Biochemist: The target is cholesterol 24-hydroxylase from Malacalcyonacea.

Target sequence: MDTTGNNLCFTALSIGLNPDVENRLRKEIDTVIGESEEIKAKDIMSMQYLTQVVKESLRLHPPTPALTRRTDKDTLIGSVMIPGDTPIMVNPYAIQTHPDYWEDPHDFKPERFASVENLHPYAYFPFSLGPRRCIAPQLADLQVKLVIARLLKKFKFKLLPGQTLKLAENISFGPVGTVRCTLAFADQH

Starting minibinder sequence: MKKYDSPSEILKDIDKIKHIVVQVDINNNFKLAYYVDGELISLPLKAKEALEFVGYIIKEIEQ

In silico complex, binder last:
Amino acid sequence: MDTTGNNLCFTALSIGLNPDVENRLRKEIDTVIGESEEIKAKDIMSMQYLTQVVKESLRLHPPTPALTRRTDKDTLIGSVMIPGDTPIMVNPYAIQTHPDYWEDPHDFKPERFASVENLHPYAYFPFSLGPRRCIAPQLADLQVKLVIARLLKKFKFKLLPGQTLKLAENISFGPVGTVRCTLAFADQH
Amino acid sequence: MKKYDSPSEILKDIDKIKHIVVQVDINNNFKLAYYVDGELISLPLKAKEALEFVGYIIKEIEQ
């Protein structure tokens, strides 16, 4: 299954389940894009709240199931001696949702990313990457943000009273992810 | 089942260790799990030390 598609689906679901987040995100999109039909990468990069929303989605739904490294030689990590030639595995979800690092760890709160001073350096690693990163994850991140912005712009047009009721039923009772993803992907791919 | 009195004793079985996993139990306690010859051996791990394991892995990627 495509990790970019999963990230998009979880982010869209999180927005739909959190009306205050959706409302604030729509205000940001309207402010940055206005009536323009074209959405540029520059526009997406200026959307601070959209970035916080995607970061929070990646915290709760990390794209990789395991962070791994093999030791070369006997290595001291913290106070623990690990033998050489030993694979070490860490579950990103376990770190990114741990209550010792995150207040209300299972709540979707994009606002926690408004300030990075409170974030422990190793408590958040959305793509398992350091400062020098592969270009592909940054391009996928831009694509997710672009699709979300286009969906909310178009979805606002579709949120007339009848449309709102249809959407709620599809999310709640059918093959919700499949029907929602089909509608979204038919417009986007 | 083998019993280990200290972490240094686990290192003496170094050839038998297949991998090490940082785990979290149902009470949100971190554990360092050693998989030795099909046996699971768990030692407590402080939350601060769990982040050092994350840092160890990420620093290799940054190089």

All structures and outcomes here come from computed predictions, not measurements.

Binder V21, in strand 1, rests against target M89. Is V21K predicted to disrupt association with the target?

Structural biologist: No, predicted association is essentially unaffected, and the starting design remains our reference. Lysine still touches M89, probably because its hydrocarbon stem can stand in for valine.

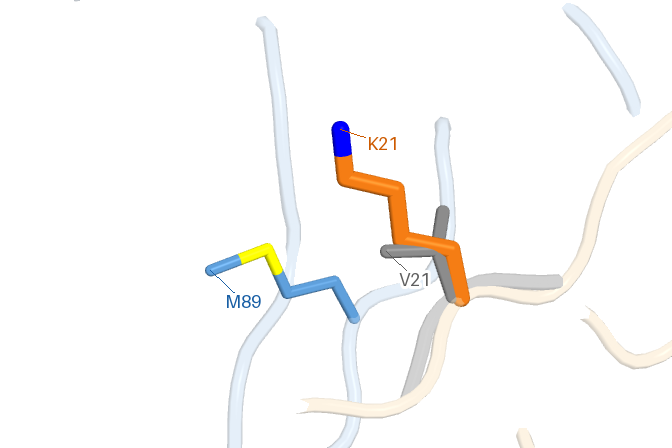
V21K beside target M89, with the old side chain gray, the new one orange and target residues blue. Each close-up shows one of several predicted models, with close polar atoms joined by dashes; only those that persist from model to model count as bonds in the text.

Biochemist: Binder A47, in helix 2, touches target D100 and Y101, and its backbone hydrogen-bonds to Y101. Does A47S leave the predicted affinity intact?

Structural biologist: Predicted affinity actually increases, so this mutant becomes the reference. Serine keeps those contacts and adds a hydrogen bond to D100. A small hydroxyl suits a neighboring carboxylate, which likely explains the gain.

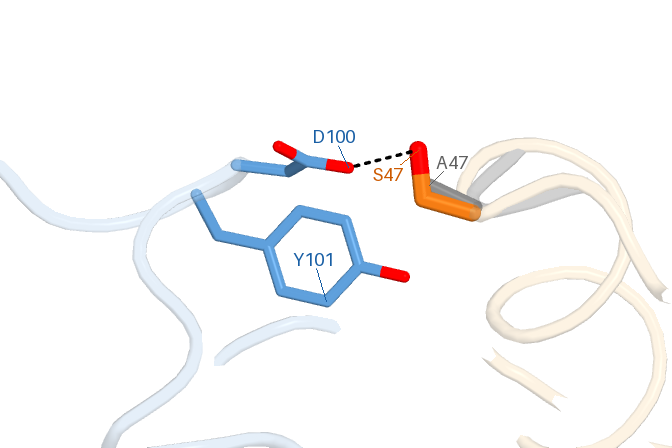
A47S with target D100 and Y101.

Biochemist: In strand 2, binder F30 lies against target I95, H98 and Y101. Does modelled binding rise after F30W?

Structural biologist: No, it stays about flat in the model, and we keep phenylalanine. Tryptophan reaches target A94 and hydrogen-bonds to H98 and Y101, but binder V24 loses its own contact with A94. The larger ring may just trade one interaction for another.

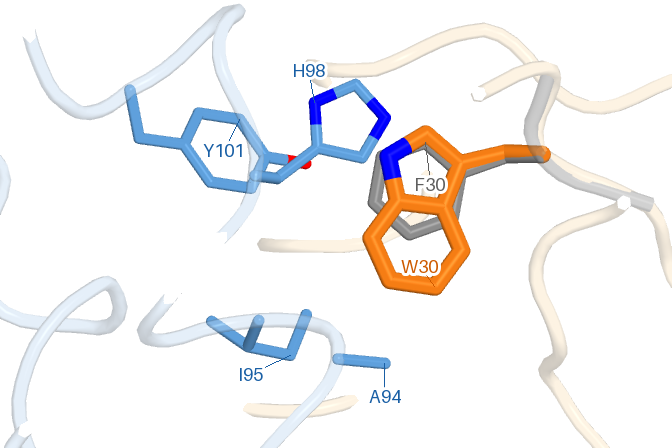
F30W with target A94, I95, H98 and Y101.

Biochemist: Nearby, binder N28 touches target H98 and P99, with a hydrogen bond from its backbone to H98. What is the expected impact of N28I on binding strength?

Structural biologist: Predicted binding strength decreases, so asparagine stays. Isoleucine makes the same contacts, and those offer no explanation. Binder V24 does lose touch with target H98, so the branched side chain may unsettle the local fit.

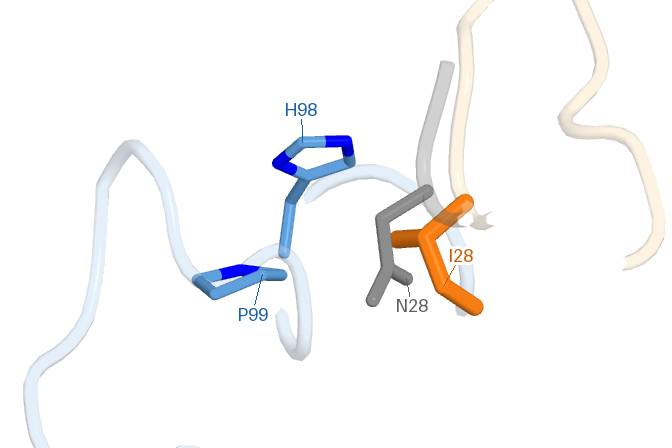
N28I with target H98 and P99.

Biochemist: Binder V54, in helix 2, sits among target I95, Y122 and F125. Does V54K disrupt the modelled association?

Structural biologist: Yes, association is predicted to weaken, and the mutation is dropped. Lysine touches target L67, V90, I95 and F125 and hydrogen-bonds to the backbone of Y122. That bond probably cannot repay the cost of taking a charged group out of water and into such hydrophobic surroundings.

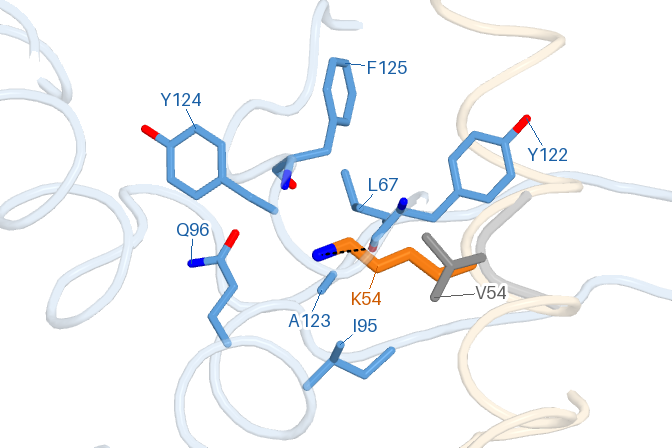
V54K with target residues including L67, I95, Y122 and F125.

Biochemist: A turn along the helix, binder I57 contacts target L67, T68, R69, I88 and V90. Does I57H leave the computed affinity intact?

Structural biologist: No, computed affinity drops, and the reference is unchanged. Histidine hydrogen-bonds to the target backbone at L67, R69 and I88, yet contacts elsewhere on the helix disappear, including the bond from binder E49 to the backbone of target S79. A flat, polar ring may fit this site less well than an aliphatic branch.

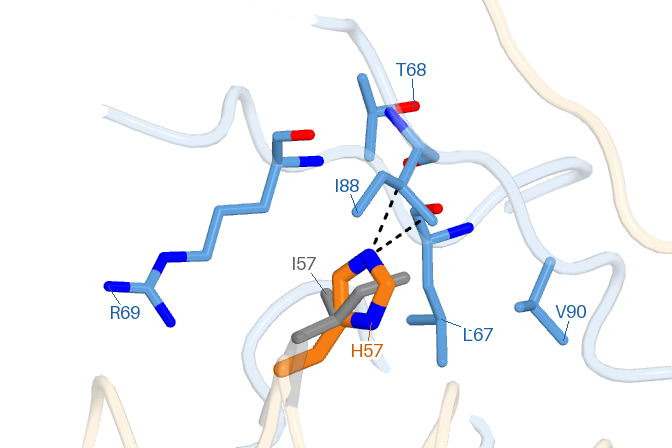
I57H with target L67, T68, R69, I88 and V90.

Biochemist: Take the same isoleucine, lying against target L67 through R69, I88 and V90. Does predicted binding rise after I57Y?

Structural biologist: No, it is predicted to fall, so isoleucine is retained. Tyrosine bonds to the backbone of target L67 and touches R69 and F125, but gives up I88 and V90. Binder E60 also loses its salt bridge to target R69. As with histidine, new hydrogen bonding seems a poor exchange for snug aliphatic packing.

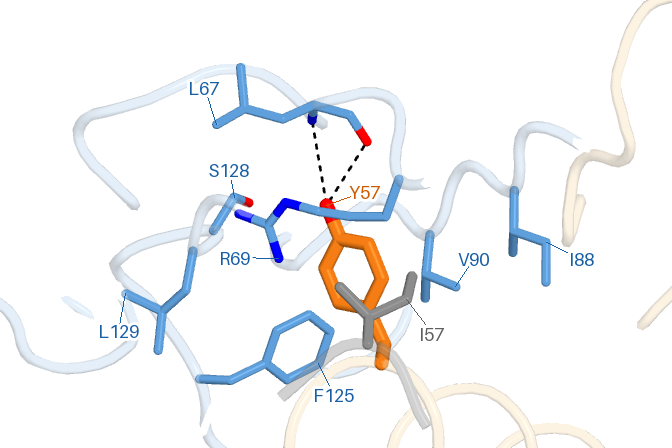
I57Y with target residues including L67, R69, I88, V90 and F125.

Biochemist: Over in helix 1, binder I14 touches target P83. How does I14L affect the predicted binding strength?

Structural biologist: It is largely unaffected in the prediction, and the mutation is not carried forward. Leucine also touches P83. With the same size and similar hydrophobicity, it apparently does the same job.

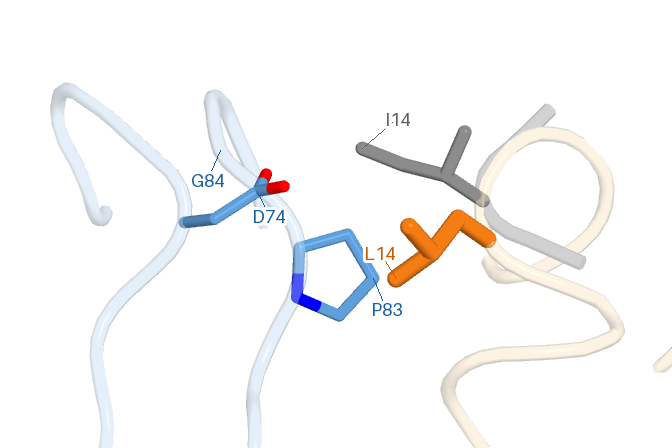
I14L with target D74, P83 and G84.

Biochemist: Binder L51, in helix 2, nestles among target Y101, H120, Y122 and A123. Is L51V expected to disrupt association?

Structural biologist: Yes, modelled association weakens, so we keep leucine. Valine holds on to the aromatic neighbors but no longer reaches A123, and binder F30 loses contact with target Y101. The shorter side chain probably underfills the site.

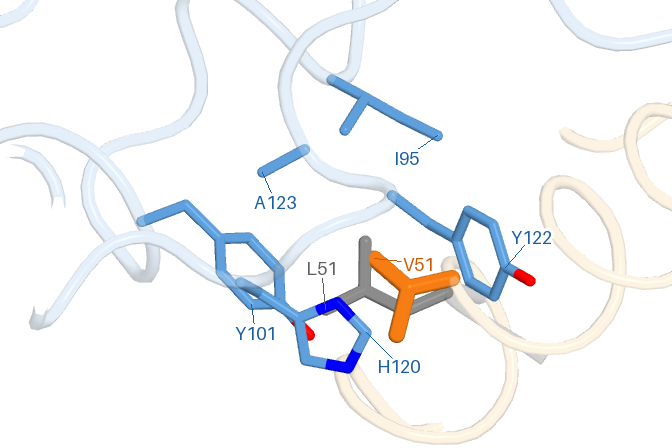
L51V with target I95, Y101, H120, Y122 and A123.

Biochemist: Near the end of helix 2, binder E60 lies against target R69 and forms a salt bridge with it. Does E60V leave the predicted affinity intact?

Structural biologist: Yes, predicted affinity is about the same, and the reference stands. Valine still touches R69 but cannot form the salt bridge. That suggests the charge pair contributes little overall, as is common when water competes for both partners.

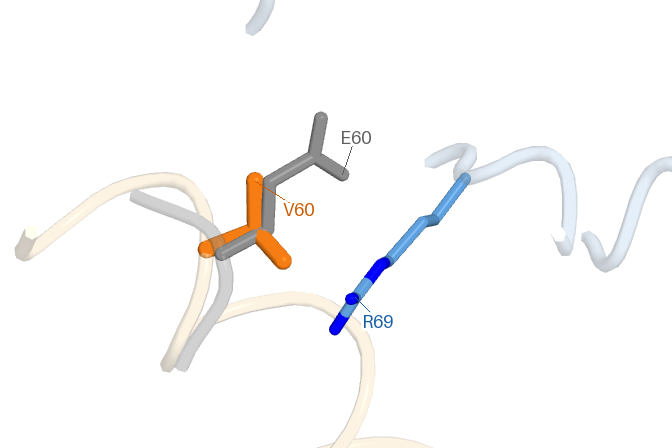
E60V with target R69.

Biochemist: On the same helix, binder I58 leans on target F125. Does computed binding rise after I58S?

Structural biologist: No, computed binding stays roughly level, and isoleucine remains. Serine still contacts F125 despite being smaller and polar, so hydrophobic bulk seems to matter little at this position.

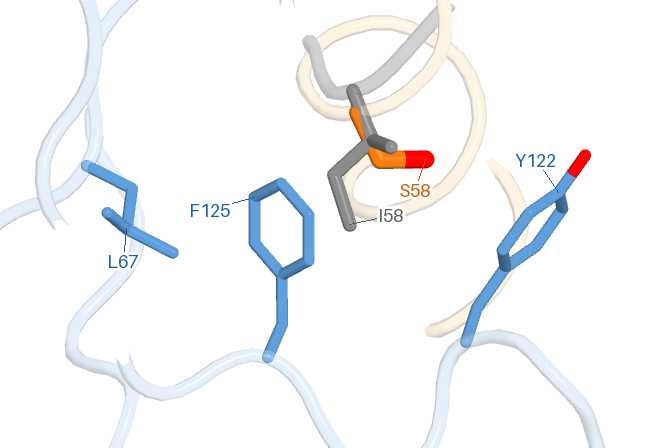
I58S with target L67, Y122 and F125.

Biochemist: Return to binder E60 and its salt bridge with target R69. What is the predicted impact of E60K on binding strength?

Structural biologist: Binding strength increases in the prediction, making this the new reference. Lysine stays against R69, hydrogen-bonds to the backbone of target R70 and forms a salt bridge with target D72, although binder Y56 loses its contacts with R69. Since removing the negative charge with valine changes little, the gain probably comes from lysine's new partners.

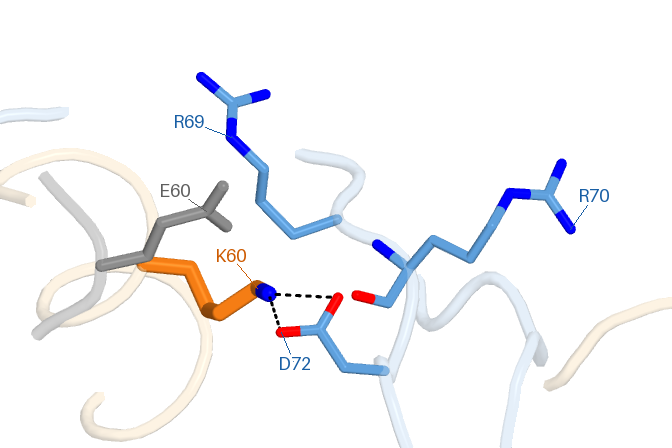
E60K with target R69, R70 and D72.

Biochemist: Binder I14 still rests on target P83 from helix 1. Does I14F disrupt the predicted association?

Structural biologist: No, predicted association is strongly promoted, and this mutant takes over as the reference. Phenylalanine keeps P83 and also reaches target D74, M81 and I82. Elsewhere, binder I10 now meets target V80, and binder I61 meets target L129 and G130. The broad ring likely covers a surface that neither isoleucine nor leucine can span, and may help seat the whole binder.

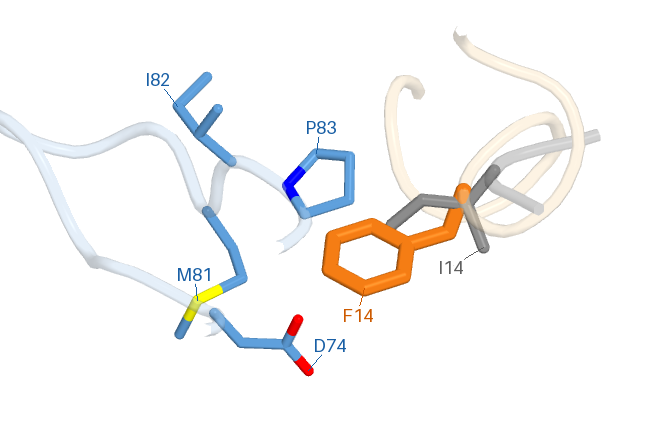
I14F with target D74, M81, I82 and P83.

Biochemist: Binder E49, in helix 2, hydrogen-bonds to both the backbone and the side chain of target S79. Does E49D leave the modelled affinity intact?

Structural biologist: No, modelled affinity drops, so glutamate stays. Aspartate preserves the bonds to S79 and touches target G78. However, binder E52 loses its hydrogen bond to the G78 backbone, and binder P7 and I10 come away from target V80. Holding S79 with a shorter side chain may force a shift that costs contacts nearby.

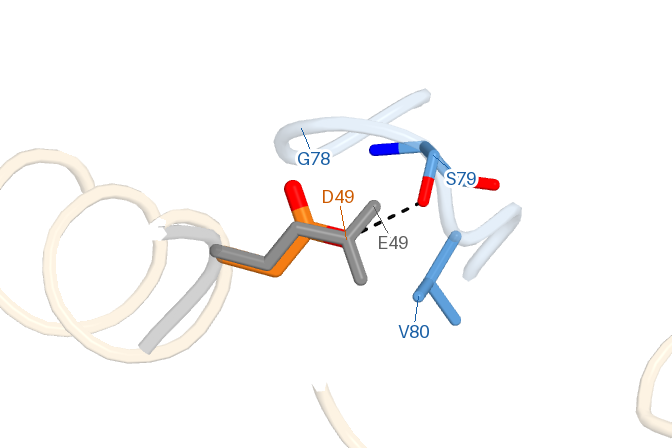
E49D with target G78, S79 and V80.

Biochemist: In the current reference, binder V54 is surrounded by target V90, I95, Y122 and F125. Is binding predicted to rise after V54S?

Structural biologist: No, predicted binding falls, and valine is kept. Serine hydrogen-bonds to the backbone of Y122 and still touches F125, but loses V90 and I95. Like lysine, it puts a polar group into a hydrophobic patch, which is the likely common problem.

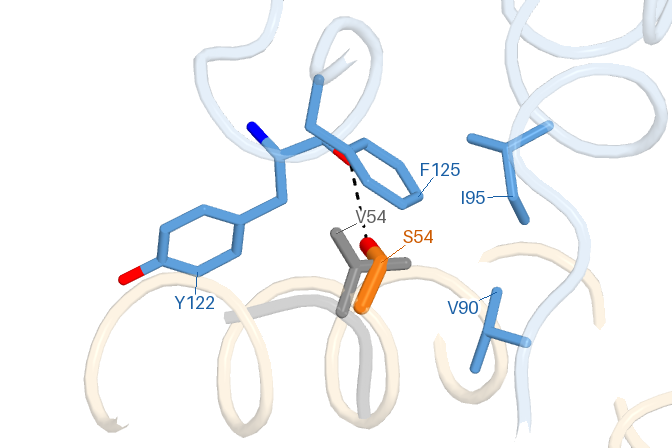
V54S with target V90, I95, Y122 and F125.

Biochemist: Which design comes out best overall?

Structural biologist: The one carrying I14F/A47S/E60K. It is predicted to bind far better than the starting design, and its interface is modelled with confidence.

Its sequence is: MKKYDSPSEILKDFDKIKHIVVQVDINNNFKLAYYVDGELISLPLKSKEALEFVGYIIKKIEQ

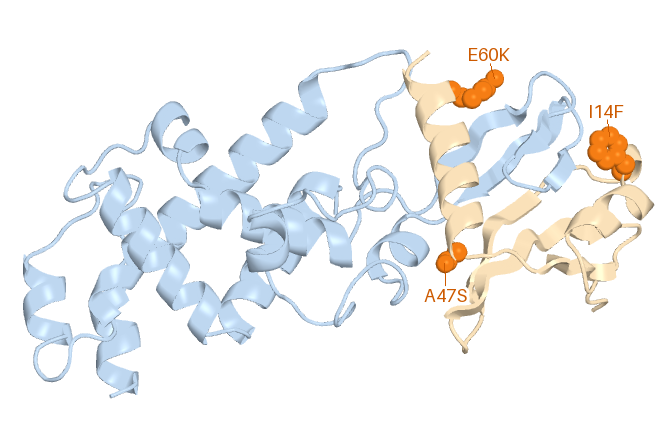
The whole final complex, with the target pale blue, the binder pale orange and the side chains of I14F/A47S/E60K as orange spheres.

Biochemist: What does this target want from a binder, then?

Structural biologist: The predictions favor a paired strand alongside a closely fitted helix. Binder I20 and V22 form backbone hydrogen bonds with the target strand at P87 and M89, while binder F53 and Y56 cover target I77 and I88, though no mutant tests those positions. The mutants point to aliphatic side chains along binder helix 2: a full-length leucine at 51, valine at 54 and isoleucine at 57.

Around that core, the predictions favor phenylalanine at binder position 14, spread over target M81 through P83, a small hydroxyl at 47 for target D100, and lysine at 60 for target D72 and the R70 backbone. They also prefer glutamate to aspartate at binder position 49, and asparagine to isoleucine at 28. Binder positions 21, 30 and 58 tolerate the substitutions tried, with no clear gain.

They argue against polar or charged groups at binder position 54, polar rings at 57, and shorter side chains at 49 or 51. An added hydrogen bond appears most useful when it meets a polar partner, as at 47, and is a poor bargain when it compromises the hydrophobic core.